Shaping a nanobody against a DUF3574 protein

The target is a DUF3574 domain-containing protein from the bacterial family Weeksellaceae. Its sequence is MKKLLTLLVLFLGLGMANAQNEKFNTFYIYNFINTSDAKTAVFTPIVTIQVENADNSEVRHEIHNQFTAYLKDYVKKKMGIDGVATFGRGEVWLRSVELDREEELAYTAKYQKDKKILFTGSDFDFKFVNPKK

The starting nanobody, our first baseline, is EVQLVESGGGVVQPGGSLRLSCAASGFTLSNYRTYWYRQAAGIERELIASISSRDFIYYVDSVKGRFTISRDNSENTMYLQMNSLRAEDTGLYYCAAKIRHGGYSDFYWGQGTLVTVSS

Folding the sequences together gives this model.
Amino acid sequence: MKKLLTLLVLFLGLGMANAQNEKFNTFYIYNFINTSDAKTAVFTPIVTIQVENADNSEVRHEIHNQFTAYLKDYVKKKMGIDGVATFGRGEVWLRSVELDREEELAYTAKYQKDKKILFTGSDFDFKFVNPKK
Amino acid sequence: EVQLVESGGGVVQPGGSLRLSCAASGFTLSNYRTYWYRQAAGIERELIASISSRDFIYYVDSVKGRFTISRDNSENTMYLQMNSLRAEDTGLYYCAAKIRHGGYSDFYWGQGTLVTVSS
């Protein structure tokens, strides 16, 4: 009885502390871009970004904006592709980003069979520039 | 206002079952990927199950075959049926949703519901 009550108190205390004080310093992001003719999609790898307060909405908004702009420029200059970027697909939970990317690839392959899937090359080298630093 | 509320946690013996609920308000649950995470004392939060807006379902290996994620769109509620519970399943269970706002997505979290598997 006392051991069970002690465990319950520890889990309640730990759970509350984790919910309030969890800090994130790593952000994981990928995206894909569809060509204007909708016949090709270009996928990025998952990029790891070290940044303070990675779960802060302004930080995440800025990362998404820079990543999307970099991807559009990359595919235009390096691959000769004009395309439409999707919503940024980044978060502080690596496994969630992995699942999102796996699903998008699987969905495209299964349900958009006429669409070619390409990937950015090894020269895809996005660097986040934190404007508040 | 986006809100997620977990319920159904409690104390159960090994081999027992629990059904967790995640009631959503302020958004339509089935339009977004939604998740169950758990956190045991002293370790980082672990993704254990998810269901996408396109009905892609994921389970972490340690719960596959024992846990079932589902949702009832008429009640705007997601569920986690947990069978064959083990001591290792003890922890705080969170539901979450990844919701798009403009050009990016944010995670919204519930407060958690405690599951204790103890003899």
């Amino acid at each position: 009885m006392k051991k069970l009550l002690t465990l319950l108190v520890l889990f309640l205390g730990l759970g509350m502390a984790n919910a309030q004080n969890e800090k994130f310093n790593t952000f994981y992001i990928y995206n894909f871009i569809n060509t204007s003719d909708a016949k090709t999609a270009v996928f990025t790898p998952i990029v790891t970004i070290q940044v303070e307060n990675a779960d802060n909405s302004e930080v995440r908004h800025e990362i998404h904006n820079q990543f999307t702009a970099y991807l559009k420029d990359y595919v235009k200059k390096k691959m000769g592709i004009d395309g439409v970027a999707t919503f940024g697909r980044g978060e502080v939970w690596l496994r969630s980003v992995e699942l999102d990317r796996e699903e998008e690839l699987a969905y495209t392959a299964k349900y958009q069979k006429d669409k070619k899937i390409l990937f950015t090359g090894s020269d895809f080298d996005f660097k986040f520039v934190n404007p508040k630093k | 206002e986006v809100q997620l509320v977990e319920s159904g946690g409690g104390v159960v013996q090994p081999g027992g079952s629990l059904r967790l609920s995640c009631a959503a308000s302020g958004f339509t649950l089935s339009n977004y990927r939604t998740y169950w995470y758990r956190q045991a004392a002293g370790i980082e939060r672990e993704l254990i199950a998810s269901i996408s807006s396109r009905d892609f379902i994921y389970y972490v290996d340690s719960v596959k075959g024992r846990f079932t994620i589902s949702r009832d769109n008429s009640e705007n509620t997601m569920y986690l049926q947990m069978n064959s519970l083990r001591a290792e399943d003890t922890g705080l269970y969170y539901c979450a949703a990844k919701i798009r706002h403009g050009g990016y997505s944010d995670f919204y979290w519930g407060q958690g519901t405690l599951v204790t598997v103890s003899s």

Numbering is sequential along each chain. The target's site includes a helical stretch bearing R60, H61 and H64, a loop from F87 to W93, and a helical face where acidic D100, E103 and E104 lie among L99, A106, Y107 and Y111. All structures and binding effects here are computed rather than measured.

The first mutant swaps Y to Q at position 58 in the binder's CDR2 and, in CDR3, G to V at 102, Y to S at 104 and D to Y at 106. In that order, the old residues touch target R95 and L99, graze F87, rest against H61 and H64, and pair with R60. Our model estimates that binding is greatly diminished. No reliable pose emerges, so the contacts cannot single out a cause.

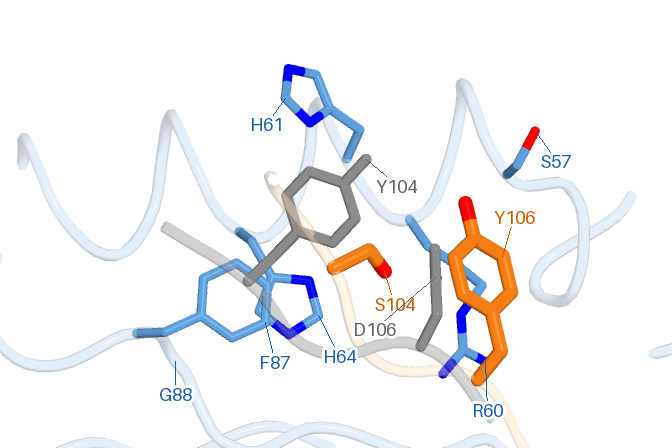
Binder swaps Y to S at 104 and D to Y at 106 near target R60, H61 and H64, with old side chains gray, new ones orange and target residues blue. These views use one predicted model apiece and draw its polar contacts as dashes; some don't hold up in repeat predictions, and the text doesn't count them.

Next come R to N at position 33 and Y to N at 35 in CDR1, with R to K at 100 and Y to S at 104 in CDR3. The originals respectively form a salt bridge with target E103, hydrogen-bond to S96, lean on F87, and touch H61 and H64. This is probably a much worse binder, with a pose too uncertain to show why.

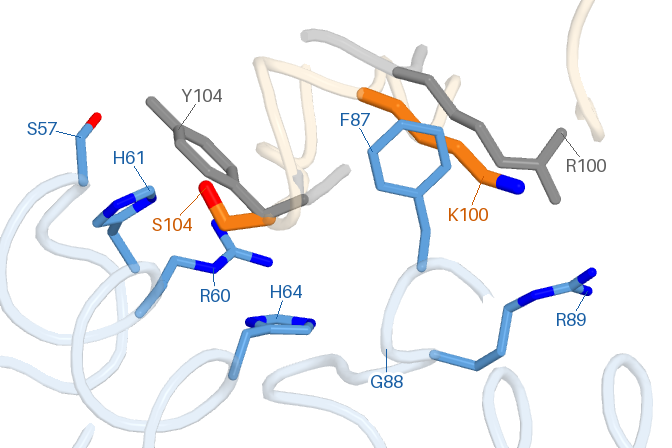
Y to S at 104 and R to K at 100, with target H61, H64, F87 and R89.

Now take S to G at position 50 in CDR2, which grazes target L99, and D to R at 106, which pairs with target R60. Where these swaps are made, predicted affinity slips. Binder G50 has no lasting contact, and R106 only brushes target D55, R60 and E91. Replacing a salt bridge with like charges is a likely cost, though the glycine may contribute.

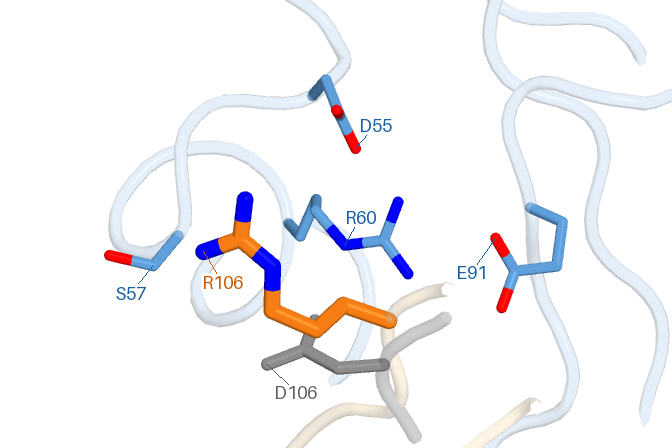
D to R at 106, with target D55, R60 and E91.

Another mutant combines S to D at position 50, beside target L99, with F to V at 56, whose CDR2 ring lies against target E103, A106 and Y107. Once these swaps are made, the modelled interaction is severely undermined. There is no trustworthy pose, but lost ring packing and extra negative charge near an acidic helix are both plausible causes.

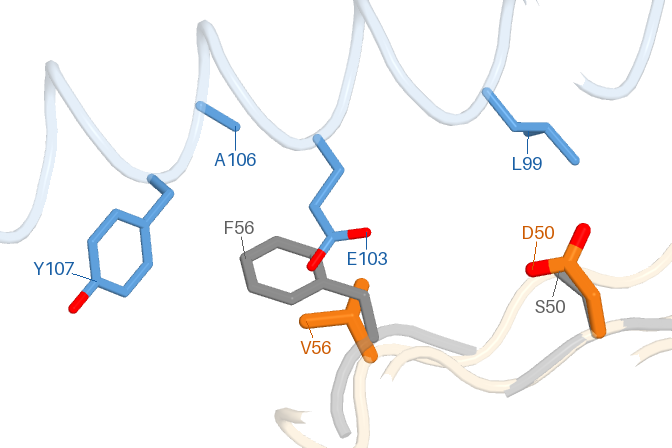
F to V at 56 and S to D at 50, overlaid on the baseline pose with target L99, E103 and Y107.

The CDR1 pair now appears alone: R to N at position 33 and Y to N at 35, replacing the partners of target E103 and S96. Our model estimates that binding hardly changes, and the baseline stays. Binder N33 barely reaches target D100 and E103, while N35 finds no regular partner. The second mutant's loss therefore seems to require one or both of its CDR3 swaps.

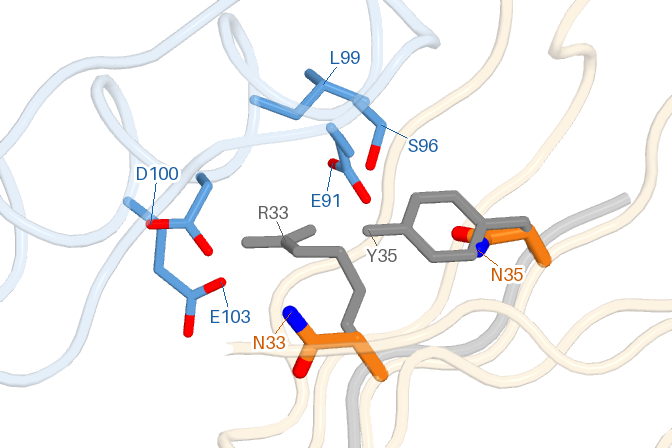
R to N at 33 and Y to N at 35, with target S96, D100 and E103.

Consider F to E at position 56 with F to Y at 107 in CDR3. The first ring meets target E103, A106 and Y107, the second target E91 and W93. The result is probably a far worse binder. Without a dependable pose, repulsion between the new glutamate and target E103 is only a reasonable guess.

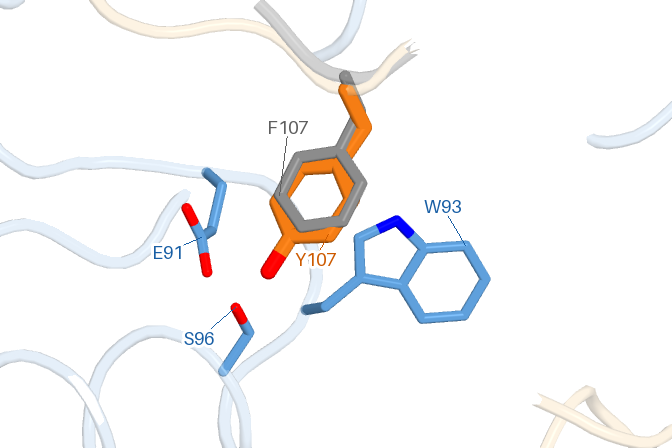
F to Y at 107, overlaid on the baseline pose with target E91, W93 and S96.

A single swap, S to N at position 52, alters a CDR2 residue that hydrogen-bonds to target E103. Here the expected affinity slips. The pose is uncertain and leaves the loss unexplained.

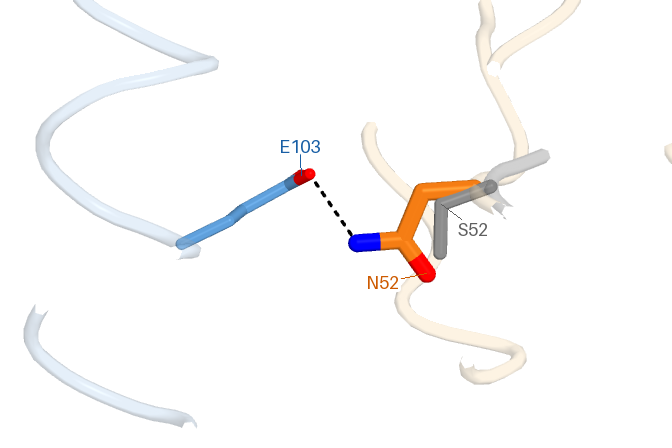
S to N at 52, with target E103.

Now pair R to N at position 54 in CDR2 with Y to L at 104. The arginine forms salt bridges with target E103 and E104 and lies against Y107, while the binder's tyrosine touches target H61 and H64. With both swaps, the predicted interaction is badly weakened. No clear pose results, though losing positive charge beside the acidic helix may contribute.

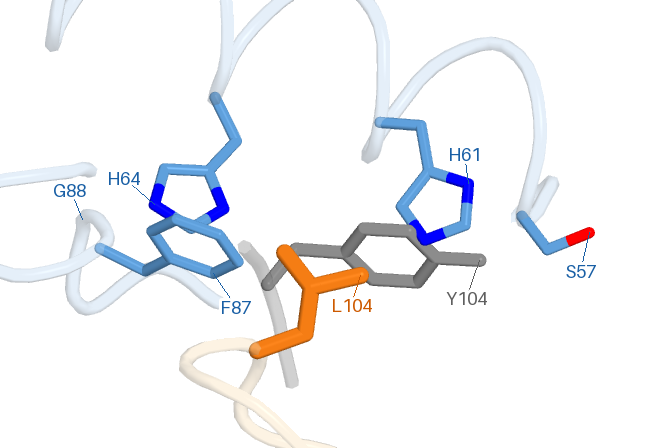
Y to L at 104, with target H61 and H64.

The next mutant has F to W at position 56, facing target E103, A106 and Y107, and F to M at 107, facing target E91 and W93. Our model estimates that these swaps boost binding, and this becomes the baseline. Both residues keep their partners, and binder W56 also reaches target Y111, although binder S105 loses a backbone hydrogen bond to target R60. The larger ring may help by covering more of the helix, but its effect cannot be separated from the methionine's.

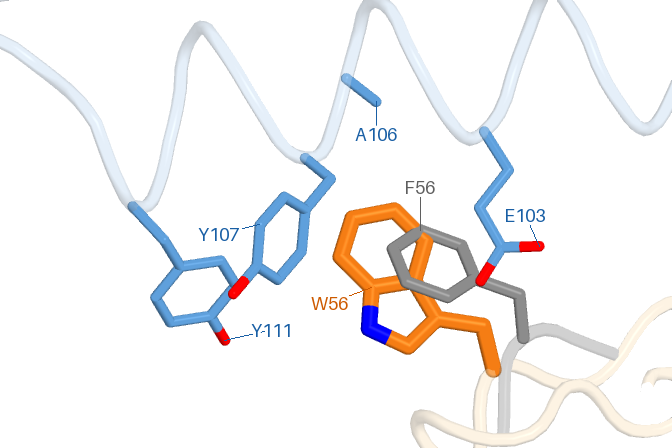
F to W at 56, with target E103, A106, Y107 and Y111.

On this baseline come R to S at position 33, S to T at 52, W to L at 56 and R to L at 100. The first three originals all contact target E103, and the fourth leans on F87. This is probably a much worse binder. The model cannot place it reliably, but disturbing three partners of one glutamate could be costly.

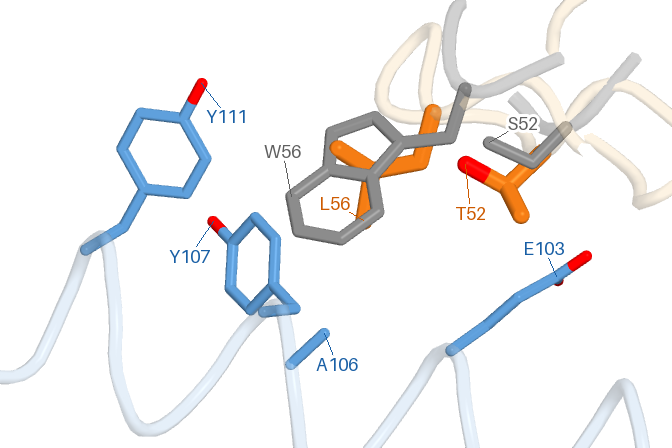
W to L at 56 and S to T at 52, with target E103, Y107 and Y111.

Next are S to N at position 52, Y to W at 58, G to V at 103 in CDR3, and Y to S at 104. The old residues respectively bond to target E103, cover R95 and L99, bond backbone to backbone with G88, and touch H61 and H64. Predicted affinity climbs, giving a new baseline. In a shifted pose, the first three keep their partners, binder V103 adds packing against target N65, and binder S104 hydrogen-bonds to target H64. Binder R33 and K98 gain bonds to target D100 and G90, respectively. These additions may explain the gain. Notice that asparagine at 52 was unfavorable alone, so its effect may depend on context or be outweighed here.

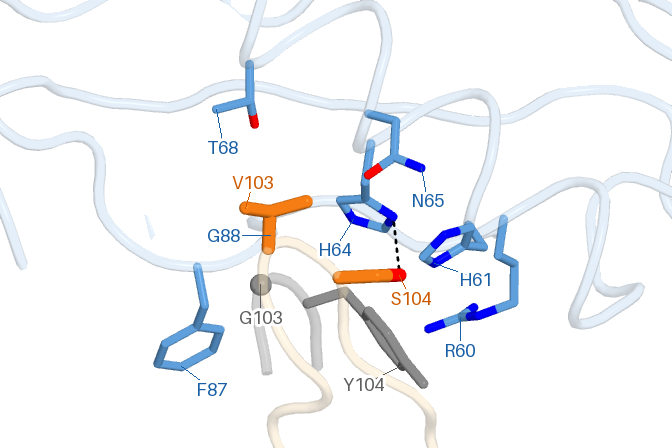
Y to S at 104 and G to V at 103, with target H64, N65 and G88.

Another mutant joins R to N at position 33 with three reversions: N to S at 52, W to Y at 58 and S to Y at 104. The outgoing residues contact target D100 and E103, E103 alone, R95 and L99, and H64. Once these swaps are made, the modelled interaction is undermined. The pose moves, the salt bridges at 33 vanish, and binder W56 leaves target Y107 and Y111. Either loss could matter.

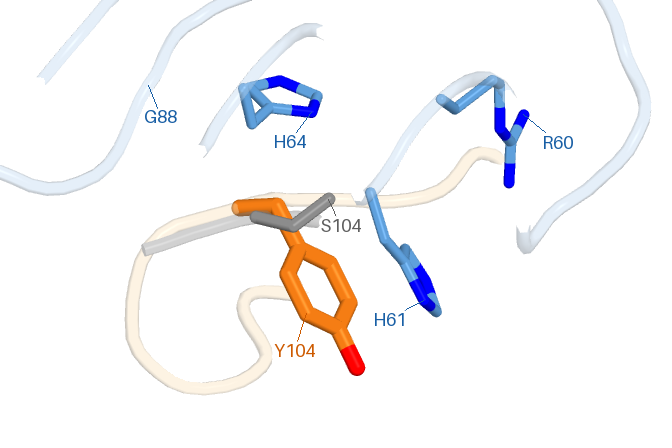
S to Y at 104, with target H61 and H64.

Consider Y to N at position 35, S to D at 50, G to R at 102 and S to T at 105. The originals bond to target S96, graze L99, graze F87, and bond to R60 and G88. Our model estimates diminished binding. Binder D50 sits near the like charge of target E103, and CDR3 loses hydrogen bonds to the backbone of target G88 and G90, both plausible penalties.

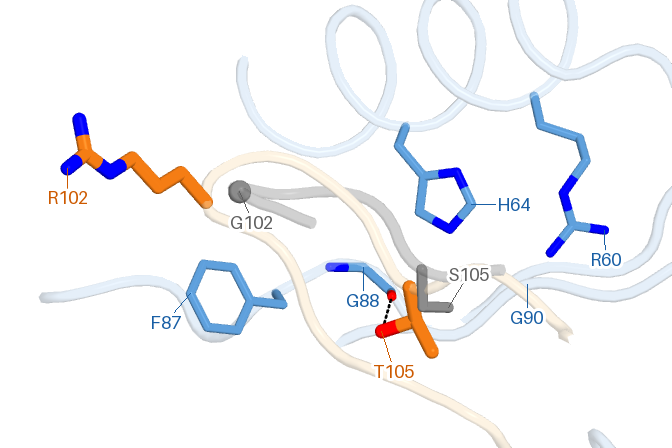
S to T at 105 and G to R at 102, with target R60, F87 and G88.

Within CDR3, take G to W at position 102, S to T at 104, S to Y at 105 and M to W at 107. The old residues meet target F87, H64, R60 with G88, and E91. The mutant is probably a far worse binder. Although binder W107 gains contacts, the pose shifts and binder V103 and K98 lose their bonds to the target loop's backbone. The added bulk may prevent a close fit.

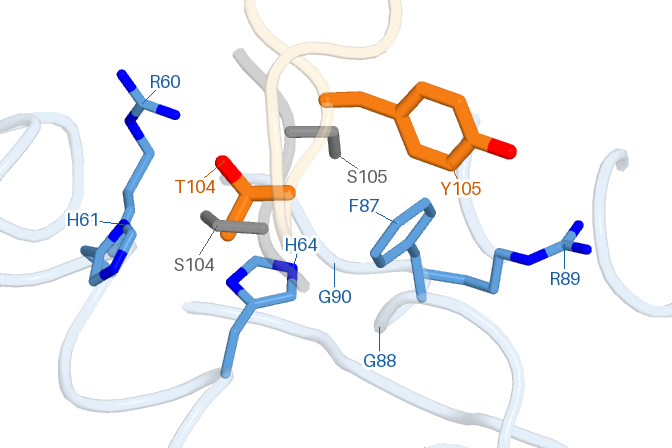
S to T at 104 and S to Y at 105, with target R60, H64 and G88.

The swap R to V at position 100 replaces a side chain resting on target F87. Computed affinity climbs, and the mutant becomes the baseline. The valine only grazes F87, but binder V103 and S105 now settle against target F87 and G88, and binder D106 bonds to target S57. A shorter, uncharged residue may let CDR3 seat better, especially as the arginine lay near target R89 in the starting design.

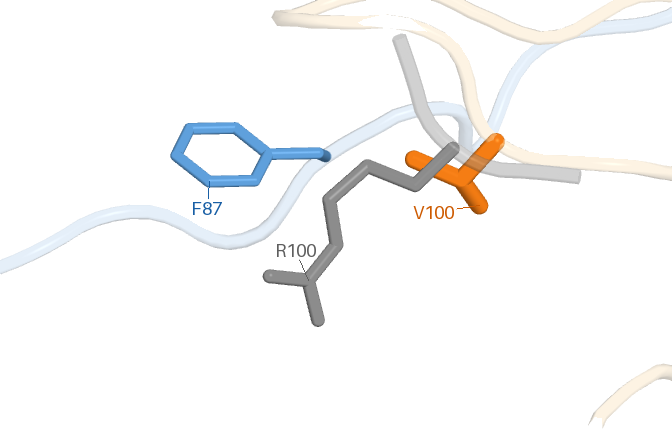
R to V at 100, with target F87.

Now Y to T at position 35 changes the hydrogen-bond partner of target S96. The predicted interaction is roughly preserved, and the baseline keeps its tyrosine. Threonine makes no lasting contact, suggesting again that this bond is dispensable.

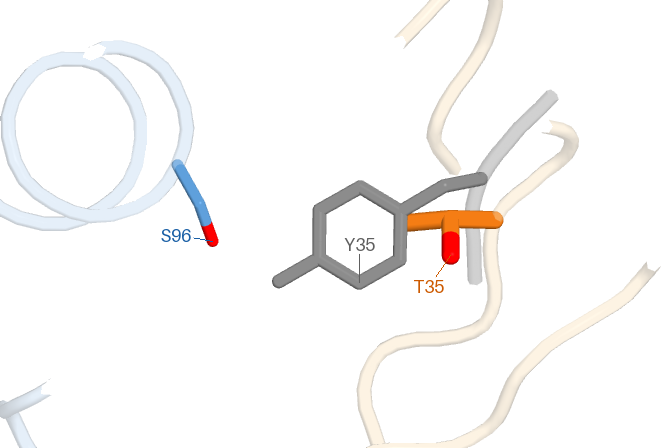
Y to T at 35, with target S96.

Take R to A at position 33, paired with target D100 and E103, and D to W at 106, bonded to target S57 and R60. Our model estimates that binding falls sharply. In a shifted pose, the alanine loses touch and the tryptophan merely rests against S57 and R60. Losing salt bridges at two separate patches is a likely reason.

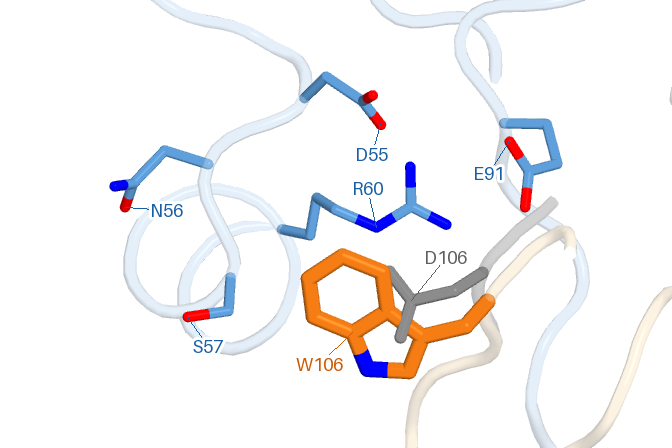
D to W at 106, with target S57 and R60.

The best design carries N52, W56, W58, V100, V103, S104 and M107. It has a confidently modelled interface and is predicted to bind far better than the start. Its sequence is EVQLVESGGGVVQPGGSLRLSCAASGFTLSNYRTYWYRQAAGIERELIASINSRDWIWYVDSVKGRFTISRDNSENTMYLQMNSLRAEDTGLYYCAAKIVHGVSSDMYWGQGTLVTVSS

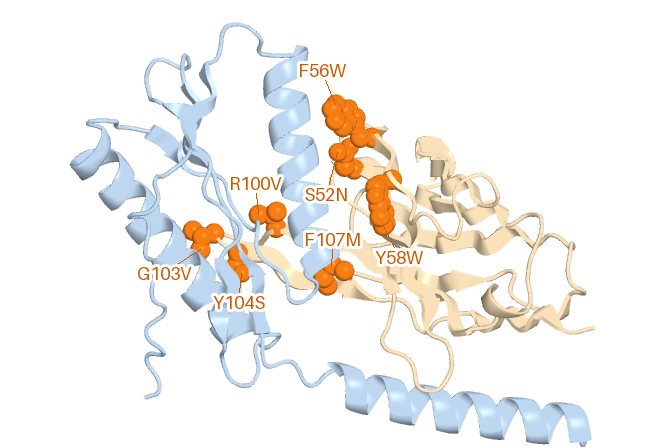
The final complex, with the target pale blue, the binder pale orange and side chains that differ from the start as orange spheres.

Against the target's acidic helix, the predictions favor arginines at binder positions 33 and 54, a hydrogen-bond donor at 52, and large aromatics at 56 and 58. Position 35 is tolerant, as was 33 in the starting pose. In CDR3 they favor valine at 100, compact residues at 103 to 105 beside target H64 and G88, lysine at 98 bonding to the loop's backbone, and aspartate at 106 opposite target R60. Binder M107 covers target E91, while framework Y37 and W109 cover target W93. The predictions argue against acids at 50 or 56, losing the ring at 56, replacing the aspartate at 106, and crowding CDR3 with bulky rings. Most of these preferences come from combined swaps, so they are less certain taken one at a time.